Target, a bacterial peroxidase: MTDYRAADLPPRARAMLDFAIAITDDPHASTPERIDALRAAGLTDEDILNVVQVTGFFNYYNLMVEALGVDPEPDWPAR

Starting minibinder: NSEEFETEEEAEEQGELIKKIQKYFIENRGRVKLEVFVDPLHELGKVIGSTLSKEEIRLIVLAIIENR

Predicted structure:
């Protein structure tokens, strides 16, 4: 599997991924500095909300899968 | 306390509930592609005025999965 974190991503996409990973580790990582980085990359407040929605949904999903022992989809990476 | 008088019968019923929940997620996992989650999340974004594309949403999902 190629490490997509090292890939040549558009700045907007990289900013979103950095933020999503940071708040996955710690929801309090949503700092003014990180929000400013998202805005500098061209995201609106609505875009940022959508990023948080996506992140929260899949963290919930992953928690359910791991806690309940549900087999993940075969074509998902890193399982 | 009511949790303390569990019997083999109660333990089997709890096991059956867990199996039903697991089956539900397995059945949805087997039918649900990554794209199926992307579409609803994209529609929610559009309702609130977000400009994120489906591809951008997919990248976020993959990053979260891979980060685990």
């Amino acid at each position: 599997m190629t490490d997509y974190r090292a890939a040549d991503l558009p700045p907007r996409a990289r900013a979103m991924l950095d933020f999503a990973i940071a708040i996955t580790d710690d929801p309090h990582a949503s700092t003014p500095e990180r929000i400013d980085a998202l805005r500098a990359a061209g995201l609106t407040d609505e875009d940022i909300l959508n990023v948080v929605q996506v992140t929260g949904f899949f963290n919930y999903y992953n928690l359910m899968v791991e806690a309940l022992g549900v087999d993940p989809e075969p074509d998902w990476p890193a399982r | 306390n009511s949790e303390e008088f569990e019997t083999e019968e109660e333990a089997e019923e709890q096991g059956e509930l867990i199996k039903k929940i697991q089956k539900y997620f397995i059945e949805n996992r087997g039918r649900v592609k990554l794209e199926v989650f992307v579409d609803p999340l994209h529609e929610l974004g559009k309702v609130i005025g977000s400009t994120l594309s489906k591809e951008e949403i997919r990248l976020i999902v993959l990053a979260i999965i891979e980060n685990r």

All structures and binding effects described here are computed predictions, and none is measured.

## Round 1: Glu56Trp

Glu56Trp replaces an acidic side chain in the binder's third helix with a large aromatic one. The starting design, which is the current lead, has no reliably modelled binding position, so its contacts are unknown. The binder with Glu56Trp is predicted to bind less avidly than the lead. It cannot be placed reliably either, leaving the cause open, and the mutation is dropped.

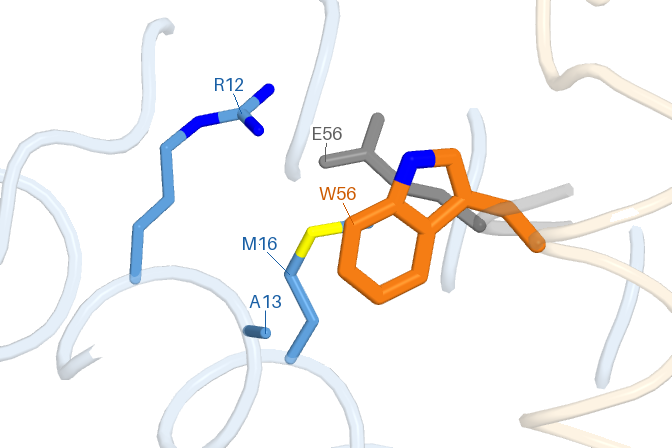
Glu56Trp near target Arg12, Ala13 and Met16, with the old side chain gray, the new one orange and target residues blue. The close-ups each come from a single predicted structure, whose polar contacts are dashed; the text goes by what most predictions agree on, which may be fewer bonds.

## Round 2: Ala63Ile

Ala63Ile enlarges a third-helix residue whose partners are unknown. With Ala63Ile, predicted binding holds about steady. The isoleucine rests against target Tyr4, Leu17 and Ile21, which suggests that this nonpolar patch has room for extra bulk but offers little in return. Ala63 stays.

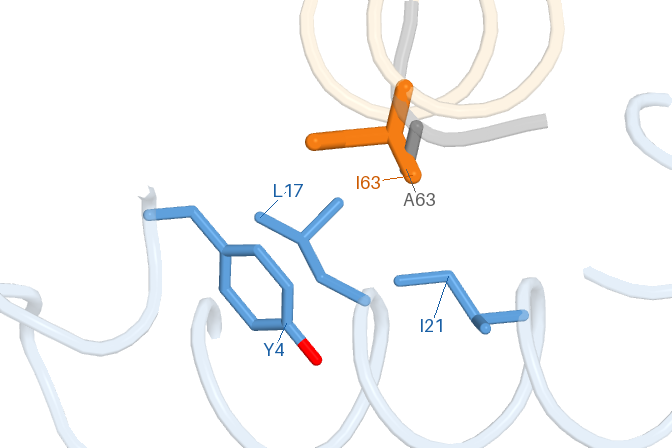
Ala63Ile beside target Tyr4, Leu17 and Ile21.

## Round 3: Arg29Leu

Arg29Leu removes a positive charge from a binder loop, again with no earlier contacts to compare. Binding-wise, the Arg29Leu variant is essentially unchanged in the prediction. The leucine only grazes target Tyr61, probably too lightly to matter, and is not kept.

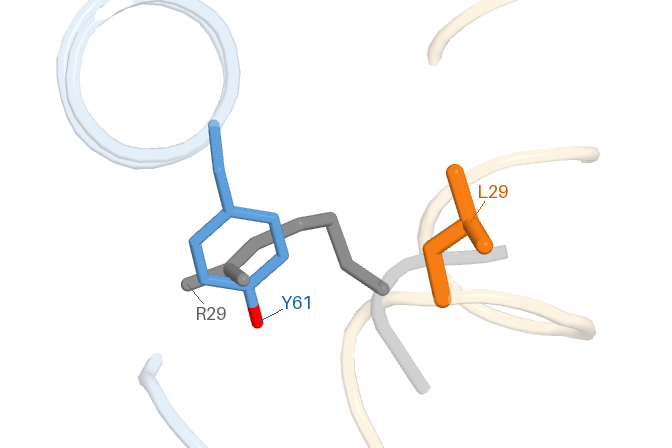
Arg29Leu near target Tyr61, with the old binder superposed on the new pose.

## Round 4: Gly45Leu and Ser50Asn

Gly45Leu adds a side chain in the binder's second helix, and Ser50Asn lengthens a polar one in the following loop. Neither original residue has known contacts. The pair seems to hurt predicted binding. No dependable complex emerges to show why, and both mutations are dropped.

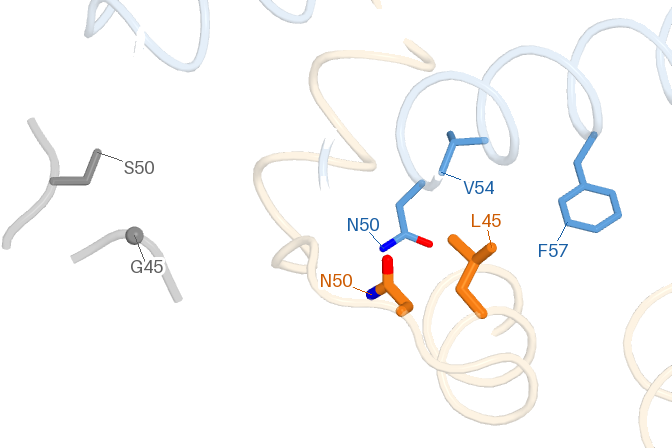
Gly45Leu and Ser50Asn near target Asn50, Val54 and Phe57, with the old binder superposed on the new pose.

## Round 5: Lys33Arg and Ile60Val

Lys33Arg preserves a charge in a binder loop, while Ile60Val trims a third-helix side chain, both at positions with unresolved partners. The binder with these mutations is expected to bind about as avidly as the current lead. That fits their conservative chemistry, although the binder's placement remains uncertain. Neither is kept.

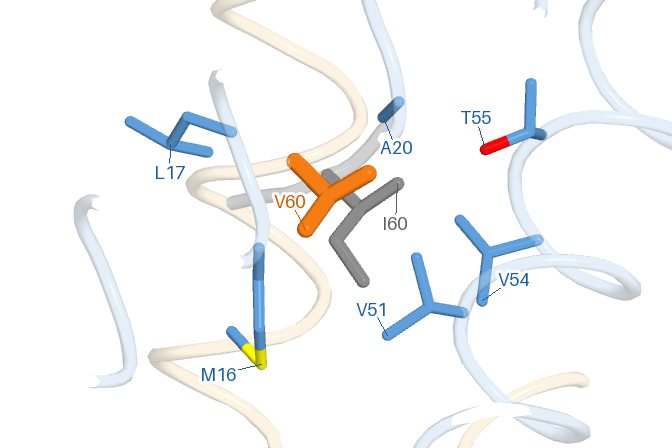
Ile60Val among target Met16, Leu17, Val51 and Val54.

## Round 6: Glu4Phe and Arg68Gln

Glu4Phe and Arg68Gln each remove a charge from one end of the binder, where the original contacts are unknown. With the pair, predicted binding improves. The complex can now be modelled, but binder Phe4 makes no consistent contact and Gln68 only brushes target Asn62. These contacts do not explain the gain, and neither mutation can be credited alone. Both enter the current lead.

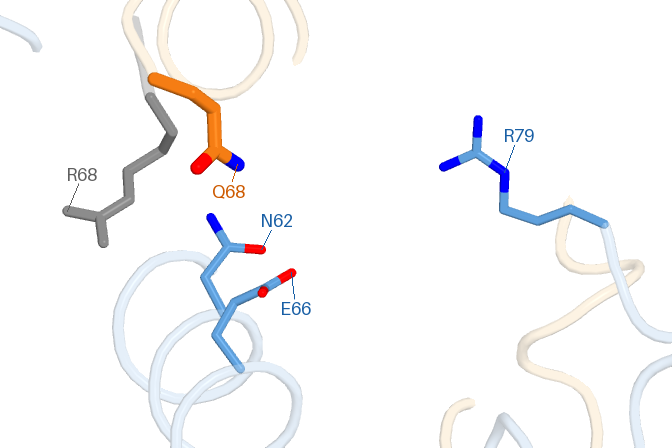
Arg68Gln near target Asn62, Glu66 and Arg79.

## Round 7: Gly45Pro

Gly45Pro changes a second-helix glycine that lightly touches target Asn50. Binding-wise, the variant is predicted to be severely impaired. It loses its defined position on the target, plausibly because proline lacks a backbone amide hydrogen and distorts the helix. Gly45 stays.

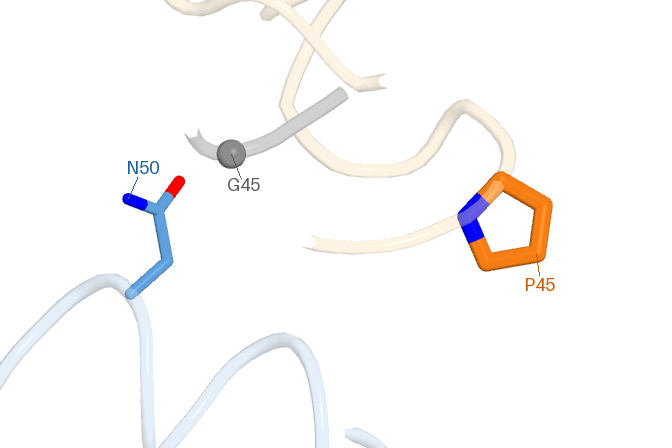
Gly45Pro near target Asn50, with the variant superposed on the earlier pose.

## Round 8: Thr51Asn and Leu52Arg

Thr51Asn and Leu52Arg alter the loop between the binder's second and third helices. Thr51 hydrogen-bonds to target Arg12 and Asp47, while Leu52 nestles against target Met16, Asp47, Asn50 and Val51. The pair seems to hurt predicted binding badly, and no reliable complex results. A likely reason is that arginine brings charge into a partly nonpolar site while asparagine changes the hydrogen-bond geometry. Both are dropped.

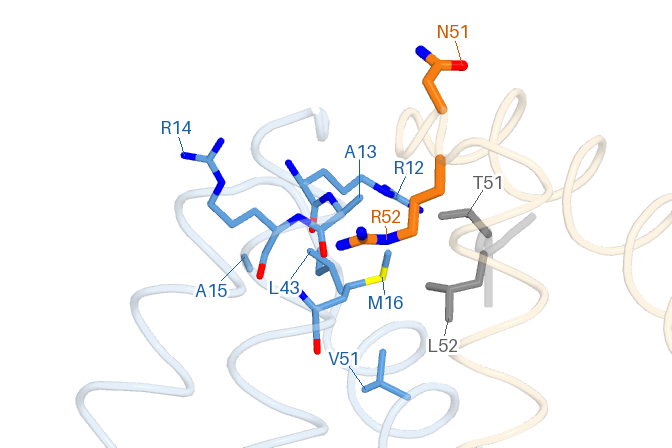
Thr51Asn and Leu52Arg superposed on the earlier pose, near target Arg12, Met16, Leu43 and Val51.

## Round 9: Thr51Asp and Leu52Tyr

Thr51Asp and Leu52Tyr replace the same hydrogen-bonding threonine and packed leucine with an acid and an aromatic residue. This binder is predicted to bind far less avidly than the current lead, and its placement is uncertain. Aspartate may repel target Asp47, and tyrosine may be too large for the leucine's site, but the effects cannot be separated. The lead stands.

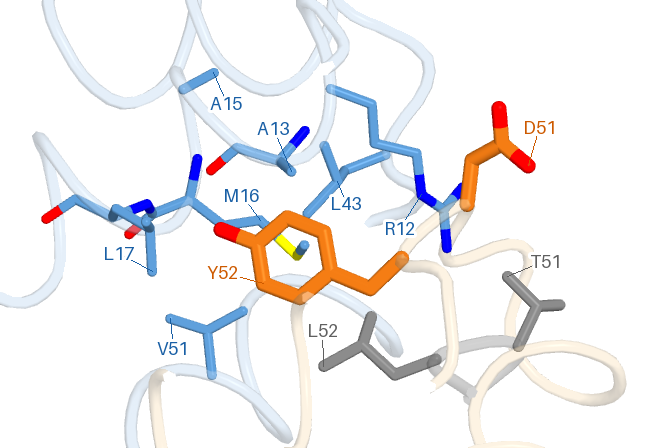
Thr51Asp and Leu52Tyr superposed on the earlier pose, near target Arg12, Met16, Leu17 and Val51.

## Round 10: Phe37Met

Phe37Met removes a second-helix ring that lies against target Phe57 and Phe58. With Phe37Met, predicted binding weakens. The new contacts cannot be assigned, but flexible methionine may fill this aromatic patch less firmly than the ring does. The mutation is dropped.

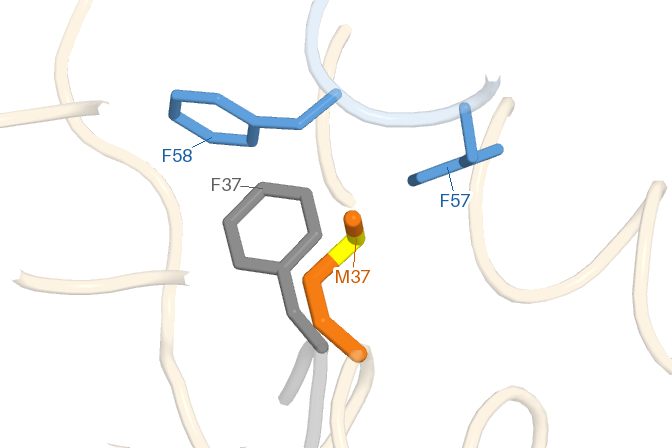
Phe37Met superposed on the earlier pose, beside target Phe57 and Phe58.

## Round 11: Leu44Pro and Glu66Asn

Leu44Pro replaces a second-helix residue resting on target Gln53, and Glu66Asn replaces a third-helix residue salt-bridged to target Arg5. Binding-wise, the variant is greatly impaired in the prediction, with no clear binding position. Proline may disrupt the helix, and neutral asparagine cannot keep the salt bridge, so either could contribute. Neither is kept.

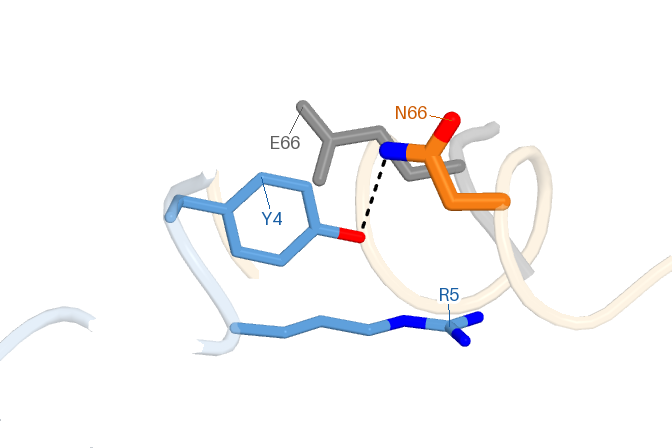
Glu66Asn near target Tyr4 and Arg5.

## Round 12: Arg29Ala and Glu56Gln

Arg29Ala shortens a binder loop residue that leans on target Trp76. Glu56Gln neutralizes one that forms a salt bridge with target Arg12 and touches target Met16. The pair seems to hurt predicted binding. No trustworthy complex is available, but losing the charge pair, the tryptophan contact or both could account for it. Both are dropped.

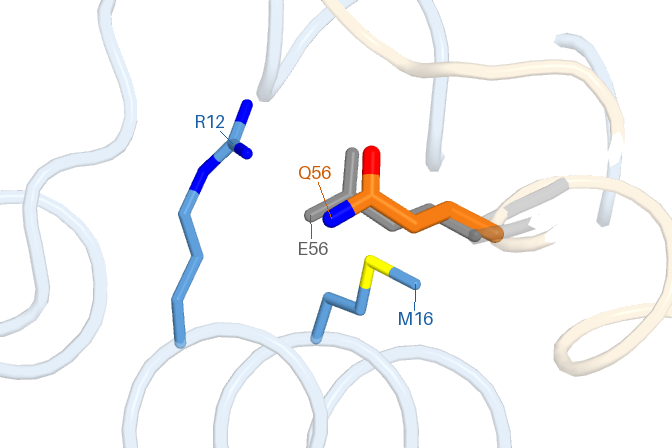
Glu56Gln beside target Arg12 and Met16.

## Round 13: Gln14Val and Phe37Leu

Gln14Val changes a first-helix residue that skims target Gln53, and Phe37Leu replaces the ring against target Phe57 and Phe58. This binder is expected to bind about as avidly as the current lead.

Binder Val14 has no lasting contact, and Leu37 meets target Trp76 instead. Elsewhere, the backbone of binder Gly30 hydrogen-bonds to target Tyr61 and binder Arg31 reaches target Glu73, while binder Ile48 leaves target Asn50. The gains and losses may cancel. The pair is not carried forward.

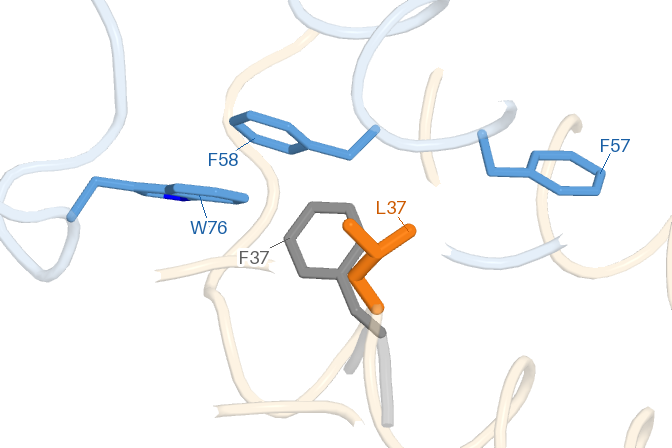
Phe37Leu among target Phe57, Phe58 and Trp76.

## Round 14: Ile65Arg

Ile65Arg puts a long, charged side chain at a third-helix position touching target Phe58. With Ile65Arg, predicted binding improves. The arginine keeps that contact and adds target Trp76, while binder Gly30 gains a backbone hydrogen bond to target Tyr61. Arginine's reach and its ability to lie against aromatic rings probably suit this site. The mutation joins the current lead.

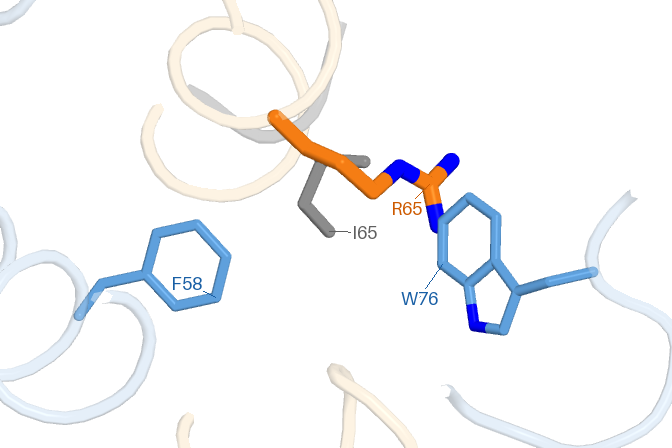
Ile65Arg beside target Phe58 and Trp76.

## Round 15: Phe4Met and Thr51Lys

Phe4Met changes a binder loop residue with no consistent partner. Thr51Lys replaces the threonine whose side chain and backbone both hydrogen-bond to target Arg12 and Asp47. Binding-wise, the variant is predicted to be impaired.

Met4 just reaches target Leu49, and Lys51 retains only the backbone bond to target Asp47. Binder Leu52 also loses target Met16, and binder Leu34 and Arg65 lose target Trp76. The thinner hydrogen-bond network is a plausible cause, though neither mutation is tested alone. Both are dropped.

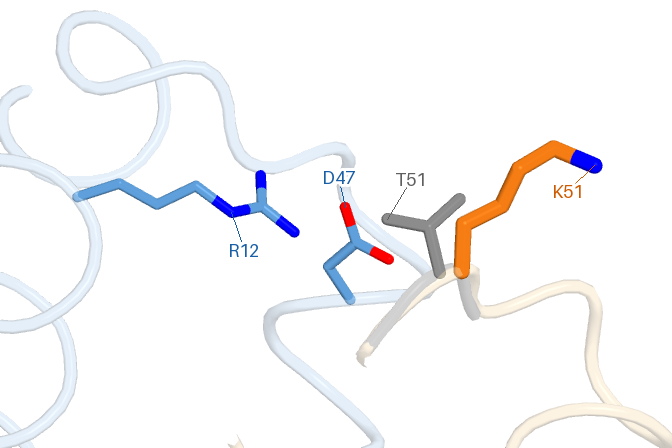
Thr51Lys beside target Arg12 and Asp47.

## Round 16: Ile21Phe

Ile21Phe places a ring at a first-helix position in contact with target Phe57. The mutation seems to help predicted binding. Phenylalanine keeps that partner and extends to target Tyr60 and Tyr61, so it likely covers this aromatic surface more fully. It is carried into the current lead.

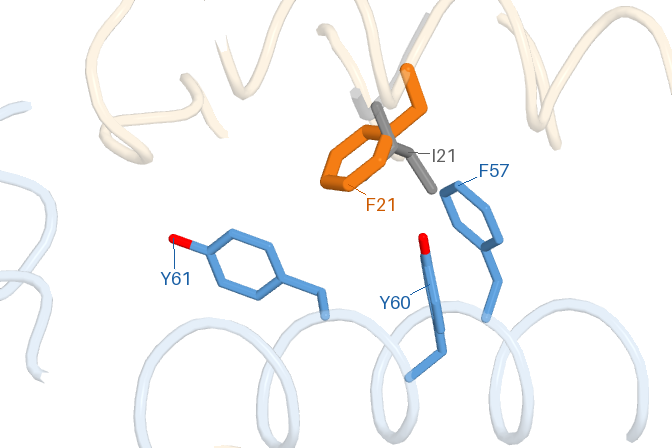
Ile21Phe against target Phe57, Tyr60 and Tyr61.

## Round 17: Ile60Trp

Ile60Trp enlarges a third-helix residue seated among target Leu17, Val51 and Val54. The binder with Ile60Trp is predicted to bind far less avidly than the current lead. It can no longer be placed reliably, probably because the indole overfills a pocket suited to smaller aliphatic side chains. Ile60 stays.

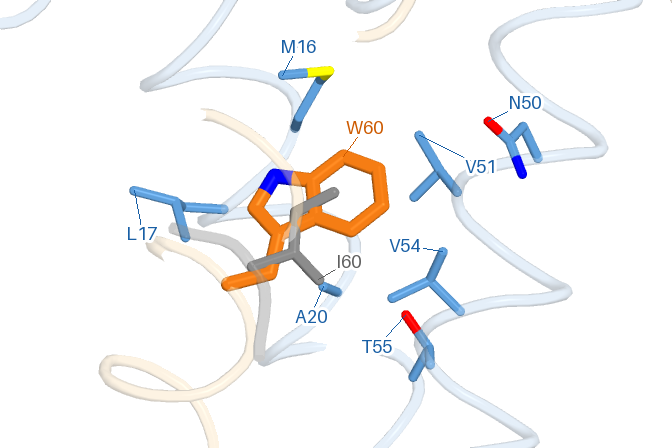
Ile60Trp among target Met16, Leu17, Ala20, Val51 and Val54.

## Round 18: Thr51Ile and Leu52Lys

Thr51Ile removes the binder hydroxyl that bonds to target Arg12 and Asp47, and Leu52Lys adds charge where leucine meets target Met16, Asp47, Asn50 and Val51. With the pair, predicted binding weakens sharply. No dependable complex forms in the model. Reversing the loop's polar and nonpolar pattern probably mismatches both sites, and neither mutation is kept.

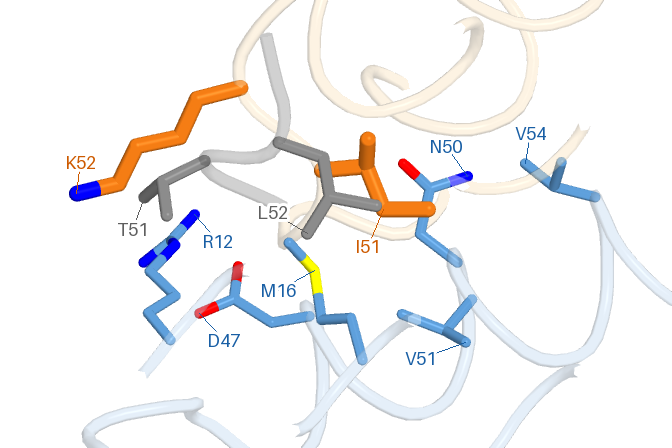
Thr51Ile and Leu52Lys superposed on the earlier pose, near target Arg12, Met16, Asp47 and Val51.

## Round 19: Phe37Leu and Pro40Phe

Phe37Leu and Pro40Phe both lie in the binder's second helix. Phe37 now touches target Phe57, Phe58, Tyr61 and Trp76, whereas Pro40 has no regular partner. Binding-wise, the variant is predicted to be greatly improved, and it becomes the current lead.

Leu37 keeps target Phe58 and Trp76, and Phe40 makes no lasting target contact. New hydrogen bonds join binder Gln14 to target Gln53, binder Gln22 to target Tyr61, and the backbone of binder Leu34 to target Asp75. Meanwhile, binder Leu17 and Phe21 leave target Phe57, and binder Phe25 leaves target Leu68. Removing proline may regularize the helix and let the binder settle differently. However, Pro40Phe is never tested alone, and the neutral result for Phe37Leu in round 13 comes with another mutation and an earlier lead, so the credit belongs to the pair.

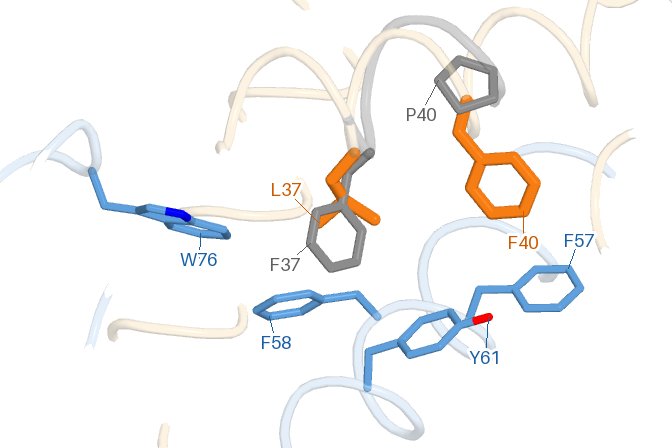
Phe37Leu and Pro40Phe with target Phe57, Phe58, Tyr61 and Trp76.

## The final design

The best design overall is the round 19 variant, carrying Glu4Phe, Ile21Phe, Phe37Leu, Pro40Phe, Ile65Arg and Arg68Gln. It is predicted to bind far better than the start, through a confidently modelled interface.

Final sequence: NSEFFETEEEAEEQGELIKKFQKYFIENRGRVKLEVLVDFLHELGKVIGSTLSKEEIRLIVLAIRENQ

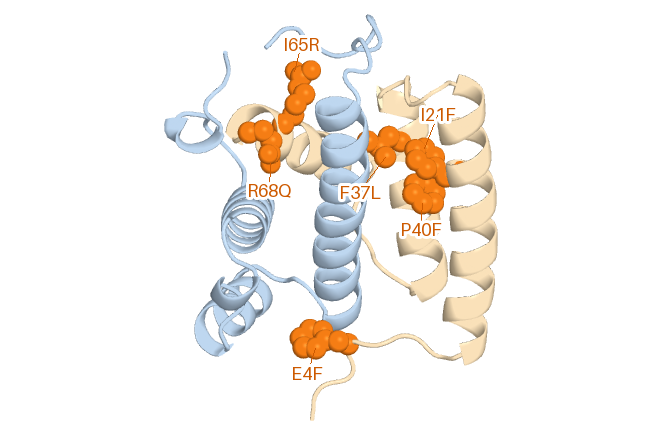
The final complex, with the target pale blue, the binder pale orange and side chains that differ from the start as orange spheres.

## What the predictions favor

On the nonpolar surface around target Met16, Leu17, Val51 and Val54, the predictions favor medium-sized aliphatic side chains, as at binder Leu52 and Ile60. Next to it, they favor precise polar partners: binder Thr51 hydrogen-bonding to target Arg12 and Asp47, and binder Glu56 pairing with that same arginine. The evidence for binder positions 51 and 52 comes from double mutations, but every such variant fares worse.

The target's aromatic face appears to reward broad coverage, with phenylalanine at binder position 21 against target Tyr61 and arginine at 65 across target Phe58 and Trp76. Binder position 37 suits phenylalanine or leucine, and does best as leucine alongside Pro40Phe. In the final model, binder Gln14 and Gln22 add hydrogen bonds along this face.

The predictions argue against introducing proline into the binder's second helix, against tryptophan at 56 or 60, and against methionine at 37. They also disfavor variants that place a charged or bulky residue at 52 or give up the threonine at 51.